# Nanobody design against a DUF1579 domain-containing protein

Target, a DUF1579 domain-containing protein: MSDFIETLVSGGKSPELPEEYDYFGKLIGSWKLDYVDRNLSCSVEGEWIFSWVLEGMAIQDVIILPARKARTDITHPLTEYGTSLRVYNPHTHAWDVAYGYTGKIFRLEAKKQNDMIVLTNVDDDRRKWVFVTIEDDYFHWQNITVQDDGEWYVNADIYATRA

Starting nanobody, numbered sequentially along its chain: QLQLVESGGGLVQAGGSLRLSCTASGRIYFVGWFRQGPGKEREFVASILWDVGITYYADSVKGRFTISRDNAKNTLYLQMNSLKSEDTAVYYCAKLKGFSFSGSSYDVSDVDVWGKGTRVTVSS

Predicted starting complex, target first:
Amino acid sequence: MSDFIETLVSGGKSPELPEEYDYFGKLIGSWKLDYVDRNLSCSVEGEWIFSWVLEGMAIQDVIILPARKARTDITHPLTEYGTSLRVYNPHTHAWDVAYGYTGKIFRLEAKKQNDMIVLTNVDDDRRKWVFVTIEDDYFHWQNITVQDDGEWYVNADIYATRA
Amino acid sequence: QLQLVESGGGLVQAGGSLRLSCTASGRIYFVGWFRQGPGKEREFVASILWDVGITYYADSVKGRFTISRDNAKNTLYLQMNSLKSEDTAVYYCAKLKGFSFSGSSYDVSDVDVWGKGTRVTVSS
């Protein structure tokens, strides 16, 4: 294991992270995804892997679409290989999230709302990524556009089970 | 191979209106308009999710520009009202990757196919 990996990865959550703001700790581990795109009416299997990093003060993940064993055709319309760094901000009592993949970086702010974890794009608050439900062996995530009338339009769903 | 052909550009006085058209040779799903002003980089103007009609606008054009489509003609429109000198640009029709996991209907890096462009000049 490289020195980079050993210094990046943490064995657990820092005790200094308040329990009421542990939004993502149940996600730790490896997940098998069923990614369902409602706009294209198609789906793909993928992977999403979460780990505590930076002495347990942050979480980083890797999302892989299609799953690694199925990535023989990189021209698939739902192809992605990206990472998020999720850092708790004690000044806002929210999480700052940066998502990156080839050629782009997003910034989002995560807050808890009605037992969901809602990530809002800081440059366009109509765009939200939502963990609708997080359970020990299952989670449901949605890509959301907020319409002019305030209604949420679901662009895509992820249904995830432990790998 | 998808082709996008723009038309409707021209010279117009400030405060005037123009309507741009873009005809597509095949199925489009996430489509929109970008523009490049003199000495500037391409920037997002407006986009639409073709089947459901959900729209996105850049802040600089919100309230003045309207994106729409005609399914029968496979044609995208941009109605530009209250034009300003800073709207002077080459306008490009573009097909985007859309709202996949991290994709968008507004980021230049998400464009799959560009049209050839149509020039709009707004004079004072």
């Amino acid at each position: 294991m490289s020195d980079f990996i050993e210094t990046l990865v943490s064995g657990g959550k820092s005790p200094e992270l308040p329990e009421e703001y542990d939004y993502f700790g149940k996600l730790i581990g490896s997940w098998k995804l069923d990614y369902v795109d409602r706009n294209l009416s198609c789906s793909v299997e993928g992977e999403w892997i979460f780990s505590w990093v930076l002495e347990g003060m942050a979480i980083q993940d890797v999302i892989i679409l299609p799953a690694r064993k199925a990535r023989t055709d990189i021209t698939h319309p739902l192809t992605e290989y990206g990472t998020s760094l999720r850092v708790y901000n004690p000044h806002t009592h929210a999480w700052d999230v940066a998502y990156g993949y080839t050629g782009k970086i997003f910034r989002l702010e995560a807050k808890k709302q009605n037992d969901m974890i809602v990530l809002t794009n800081v440059d366009d608050d109509r765009r939200k990524w939502v963990f609708v439900t997080i359970e020990d062996d299952y989670f449901h995530w949605q890509n959301i556009t907020v319409q002019d009338d305030g209604e949420w339009y679901v662009n895509a769903d992820i249904y995830a089970t432990r790998a | 191979q998808l082709q996008l052909v723009e038309s409707g550009g021209g010279l117009v006085q400030a405060g005037g209106s123009l309507r741009l058209s873009c005809t597509a040779s095949g199925r489009i799903y996430f489509v929109g308009w970008f523009r490049q002003g003199p000495g500037k980089e391409r920037e997002f103007v407006a986009s639409i999710l073709w089947d459901v009609g959900i729209t996105y606008y850049a802040d600089s054009v919100k309230g003045r520009f309207t994106i729409s489509r005609d399914n029968a003609k496979n044609t995208l429109y941009l109605q530009m009202n209250s034009l300003k000198s800073e709207d002077t640009a080459v306008y490009y029709c573009a097909k985007l990757k859309g709202f996949s996991f991290s994709g968008s209907s507004y980021d230049v890096s998400d464009v799959d196919v560009w049209g050839k462009g149509t020039r709009v000049t707004v004079s004072s």

All structures and outcomes here are computed predictions, not laboratory measurements.

## Binder F101 and the target's aromatic pocket

Q: Binder F99 rests against target R127 and N155, while binder F101 sits among target Y35, W48, I63, E80, Y99, W129, W141 and I158. What does F99→H + F101→W do?

A: Predicted affinity decreases, so the starting design remains the baseline, the best design so far. The mutant has no reliable pose. Tryptophan may crowd the pocket, though the histidine could also be responsible.

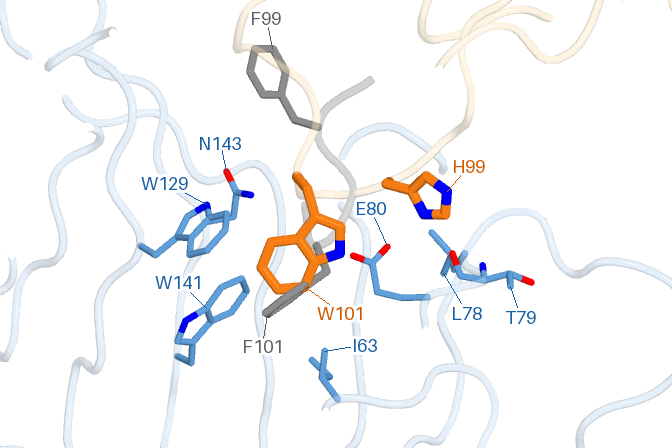
Binder F99→H + F101→W near target I63, E80, W129 and W141, with old side chains gray, new ones orange and target residues blue. Each close-up shows one of several predicted models, with close polar atoms joined by dashes; the text follows the consensus of the predictions, so the two can differ.

Q: Binder L49 touches target Y153, and binder F101 occupies the pocket. How does L49→N + F101→L fare?

A: Computed binding goes down, and the binder's placement becomes uncertain. Both changes remove nonpolar surface, so either could weaken packing.

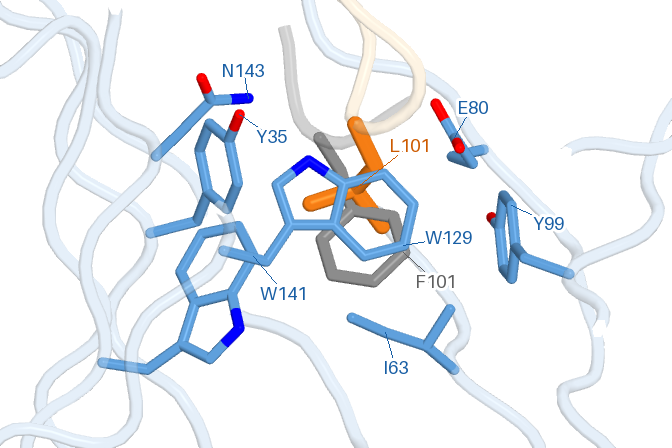
Binder F101→L among target Y35, I63, Y99 and W141.

## Around target Y153 and R126

Q: Binder I54 lies against target Q147 and Y153. What happens with I54→R?

A: Predicted affinity decreases, with no dependable pose. A long, charged side chain probably fits this surface less well than compact, nonpolar isoleucine.

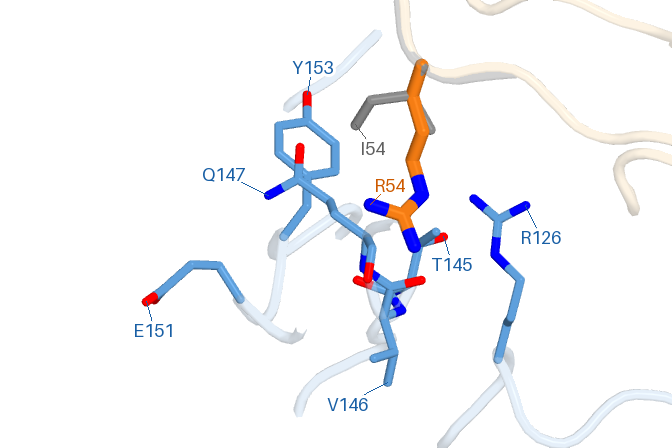
Binder I54→R, overlaid on the baseline pose, near target Q147 and Y153.

Q: Binder Y56 leans on target R126, and binder F99 on target R127 and N155. What follows from Y56→D + F99→H?

A: Computed binding goes down, and no clear complex emerges. Aspartate could in principle pair with arginine, but lost packing at either position may matter more.

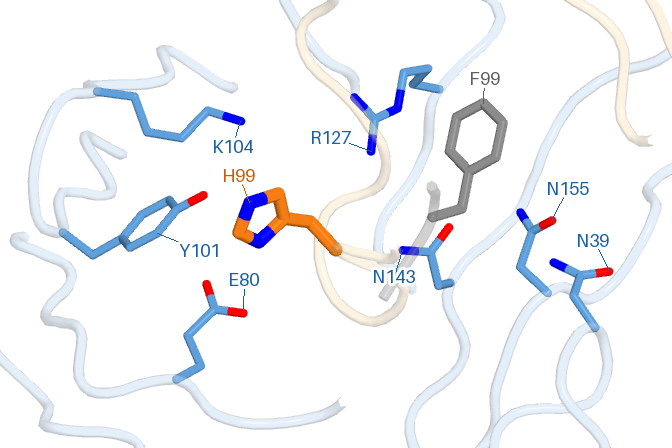
Binder F99→H, overlaid on the baseline pose, near target R127 and N155.

Q: What about I54→V, which shortens the binder side chain touching target Q147 and Y153?

A: The result is a decrease in predicted affinity, without a trustworthy pose. Valine is still nonpolar and branched, which suggests that isoleucine's reach matters as well as its chemistry.

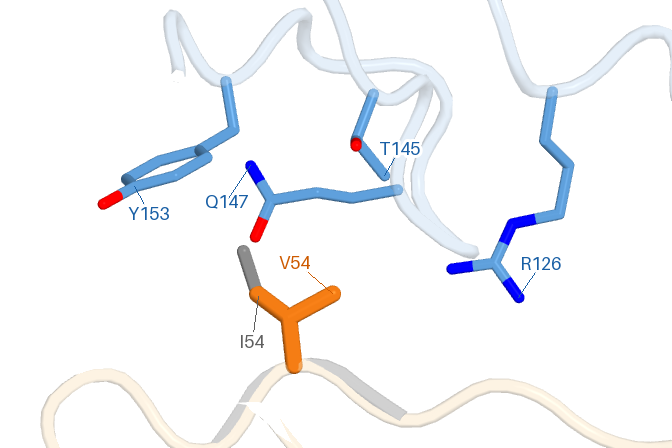
Binder I54→V, overlaid on the baseline pose, beside target T145, Q147 and Y153.

## The binder's long loop and its flanking contacts

Q: The backbone of binder G103 hydrogen-bonds to target R127. How does G103→L compare with the baseline?

A: Computed binding goes down, and the mutant cannot be placed reliably. Glycine may allow a loop shape that larger residues adopt less easily.

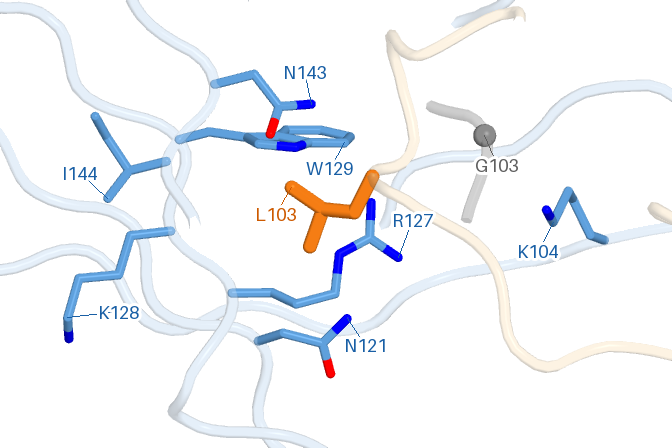
Binder G103→L, overlaid on the baseline pose, near target K104, R127 and W129.

Q: Binder S100 makes a backbone hydrogen bond to target N143, binder F101 fills the pocket, and binder Y106 touches target D124 and hydrogen-bonds to R127. What does S100→V + F101→Y + Y106→L do?

A: Predicted affinity decreases, leaving the pose unresolved. Burying tyrosine's hydroxyl in the pocket could be costly, but the three effects cannot be separated.

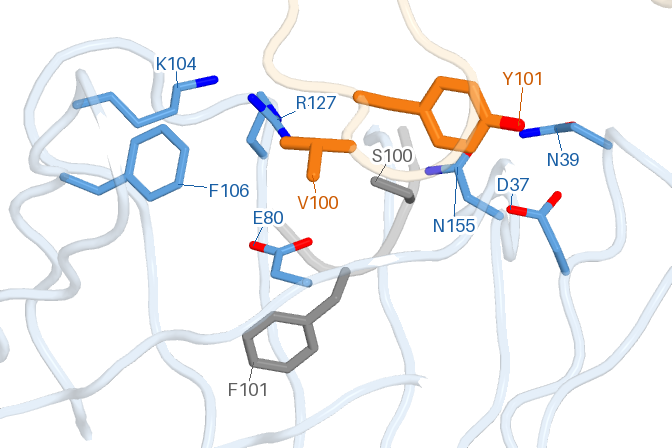
Binder S100→V + F101→Y, overlaid on the baseline pose, near target D37, E80 and N155.

Q: Binder Y29 touches target N39 and L40 and hydrogen-bonds to the N39 backbone. Binder F99 meets target R127 and N155, and binder S100 bonds to target N143. What comes of Y29→V + F99→L + S100→G?

A: Predicted affinity increases, and this mutant becomes the baseline. Binder V29 touches target N39, which binder F30 no longer does, and binder L99 keeps target N155. The backbone of binder G100 hydrogen-bonds to target Y35 as well as N143. Glycine may help the loop settle, though no single change can take the credit.

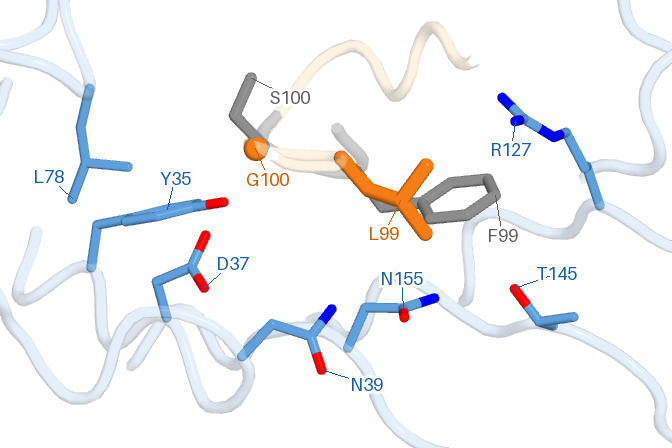
Binder F99→L + S100→G near target Y35, R127 and N155.

Q: Binder Y106 now only grazes target R127. What is the effect of Y106→M?

A: Computed binding goes up, and the change is kept. Methionine makes no lasting target contact. Elsewhere, binder Y56 gains target T145, binder F101 trades target W129 for L65, and the binder S104 backbone hydrogen-bonds to target R127. The benefit may therefore be indirect.

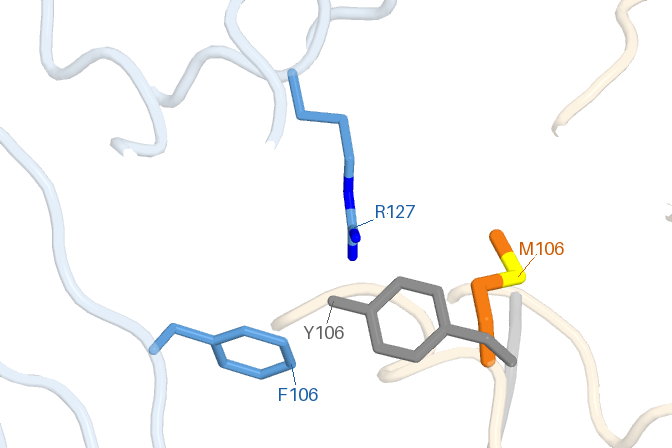
Binder Y106→M near target F106 and R127.

Q: Binder F101 fills the pocket, with backbone hydrogen bonds to target Y35 and N143. Binder G103 skims target K104, F106, R127 and N143. How does F101→I + G103→Y fare?

A: Predicted affinity decreases. Binder I101 keeps target I63, E80, W141 and N143 but loses the rest of the pocket. Binder Y103 reaches target D37, N39, N143 and N155, with hydrogen bonds to N39 and R127. Meanwhile, binder L99 loses target N155 and binder S102 loses target Y99. The new contacts probably fail to make up for a less well-filled pocket.

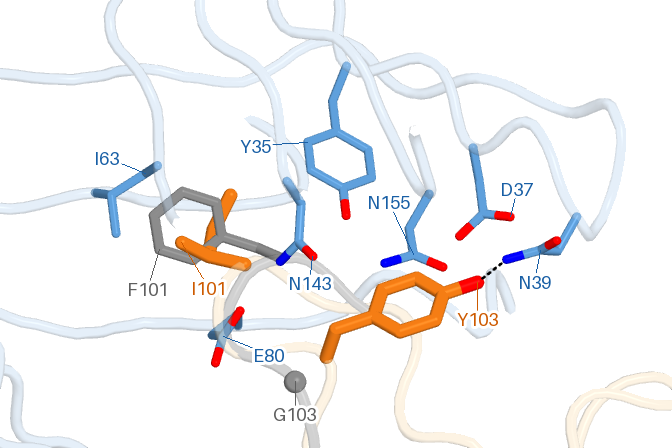
Binder F101→I + G103→Y among target N39, I63, E80 and N143.

Q: Binder Y56 touches and hydrogen-bonds to target T145, and binder L99 rests on target N155. What happens with Y56→N + L99→I?

A: Computed binding goes up, so both changes carry forward. Binder N56 hydrogen-bonds to target R126, while binder I99 stays against target N155. The gain could reflect the new polar pairing, isoleucine's shape, or both.

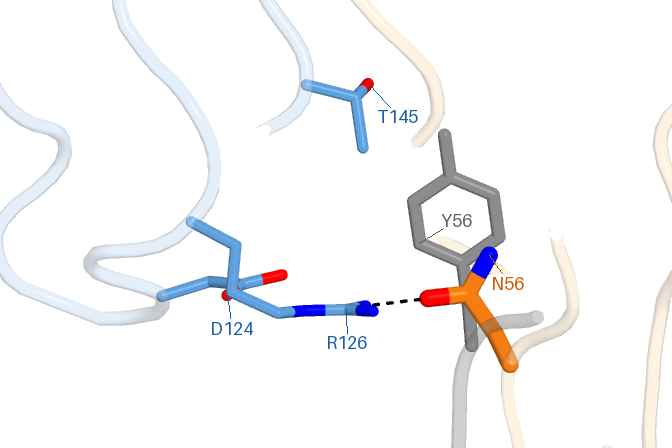
Binder Y56→N near target D124, R126 and T145.

Q: Binder M106 has no persistent partner on the target. What does M106→Y do?

A: Predicted affinity increases, and tyrosine returns to the baseline. It only brushes target R127, so the contacts do not explain the gain. The opposite swap is favored before binder positions 56 and 99 change, suggesting that the preference depends on context.

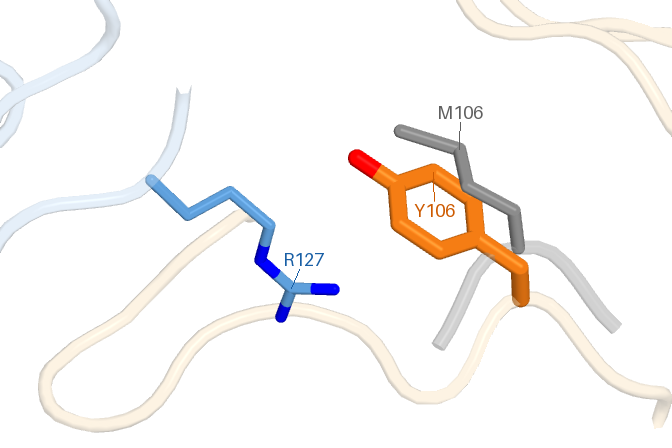
Binder M106→Y beside target R127.

## Across the target's strands, from Y153 to Y35

Q: Binder V52 touches target Y153, and binder I54 spans target T145, Q147 and Y153. What follows from V52→Y + I54→N?

A: Computed binding goes down sharply, with no credible pose. Added bulk at 52 or added polarity at 54 may disrupt their shared packing against target Y153.

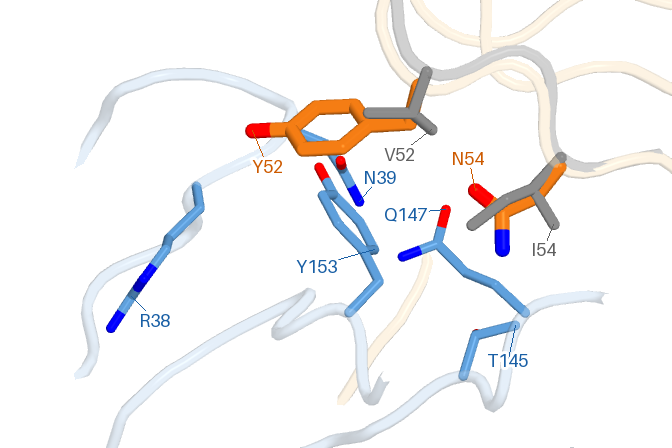
Binder V52→Y + I54→N, overlaid on the baseline pose, near target T145, Q147 and Y153.

Q: Binder I54 covers that same patch, and binder F101 sits in the pocket. Binder S102 hydrogen-bonds to target E80 and K104 and touches target Y99, F106 and W129. How does I54→N + F101→K + S102→W compare?

A: There is a large decrease in predicted affinity, and the binding arrangement is uncertain. Plausible causes include a buried lysine charge, crowding and lost hydrogen bonds at 102, and weaker packing at 54.

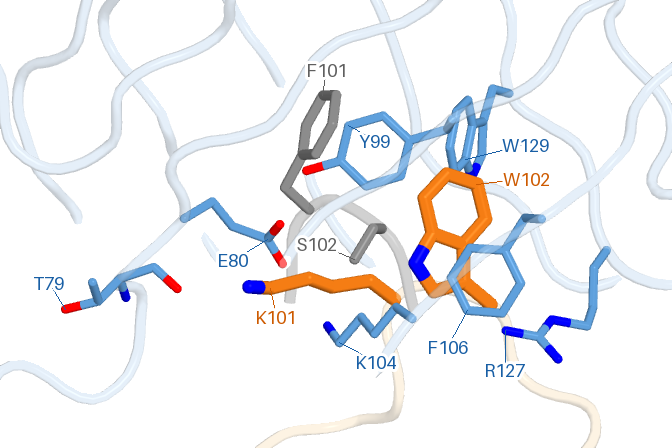
Binder F101→K + S102→W, overlaid on the baseline pose, near target E80, Y99, K104 and W129.

Q: Binder I99 lies against target N155. What is the effect of I99→K?

A: Computed binding goes down steeply. The lysine makes only glancing contact with target N39, T145 and N155. Binder S102 and G103 lose their hydrogen bonds to target K104, and binder F101 trades target L65 for W129. Binder L49 gains target Y153 and binder S102 bonds to target R127, apparently without compensating. A nonpolar residue at 99 may help position the loop.

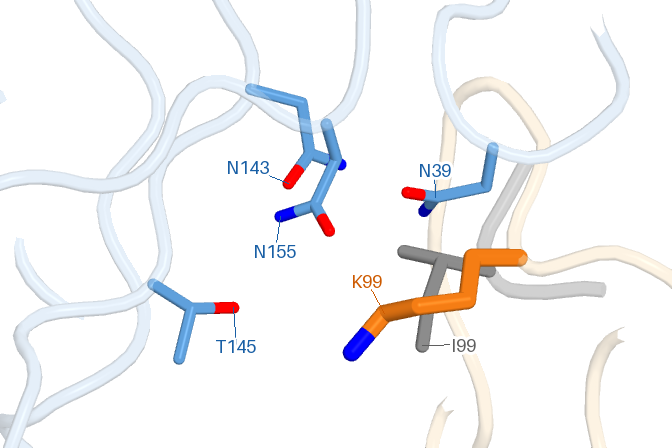
Binder I99→K near target N39, T145 and N155.

Q: Binder V29 touches target N39 and L40, and the backbones of binder G100 and G103 hydrogen-bond to target Y35 and K104, respectively. What comes of V29→Y + G100→S + G103→L?

A: Predicted affinity decreases greatly, and no convincing pose emerges. Replacing both glycines may restrict the loop, consistent with G103→L alone, though position 29 could contribute too.

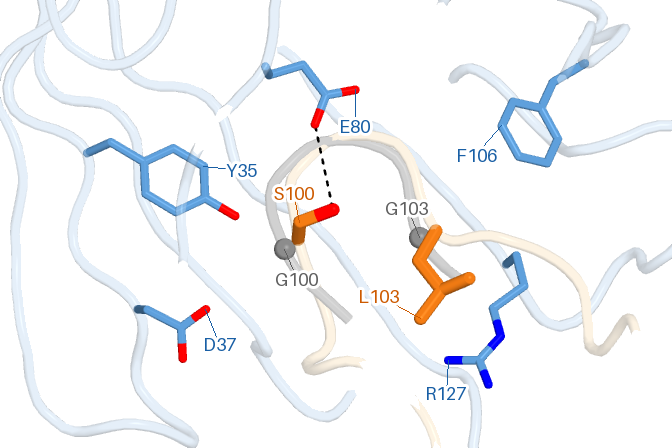
Binder G100→S + G103→L, overlaid on the baseline pose, near target Y35, E80 and R127.

## What this target wants from a binder

The best design is the baseline reached with M106→Y. It differs from the start by Y29→V + Y56→N + F99→I + S100→G, with far higher predicted affinity and a confidently modelled interface.

Its sequence: QLQLVESGGGLVQAGGSLRLSCTASGRIVFVGWFRQGPGKEREFVASILWDVGITNYADSVKGRFTISRDNAKNTLYLQMNSLKSEDTAVYYCAKLKGIGFSGSSYDVSDVDVWGKGTRVTVSS

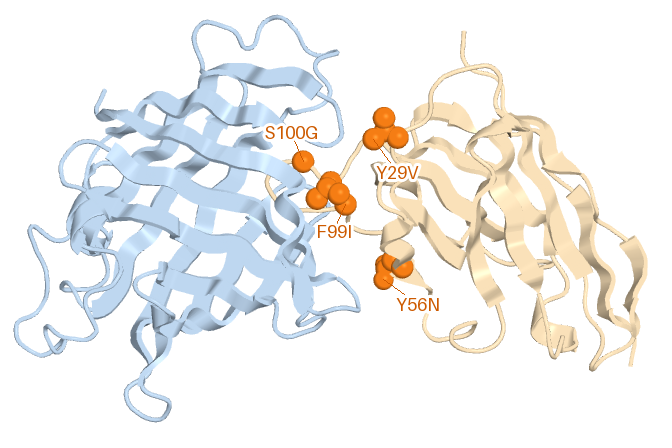
The whole final complex, with the target pale blue, the binder pale orange and side chains that differ from the start as orange spheres.

The predictions favor phenylalanine at binder position 101, its ring in the largely nonpolar pocket and its backbone bonded to target Y35 and N143. Every mutant replacing it loses predicted affinity, although each also carries other changes. Around it, they favor nonpolar isoleucine at 99, glycines at 100 and 103, and a small serine at 102 that hydrogen-bonds to target E80 and K104.

Outside this loop, the favored design sets nonpolar binder V52 and I54 against target Y153, polar binder N56 against target R126, and compact binder V29 against target N39 and L40. Binder position 106 shows no consistent preference.

The predictions argue against positive charge at binder positions 54 and 99, shortening I54, and leucine at 103. Less directly, they discourage adding bulk at 52 or 102 and replacing the ring at 101.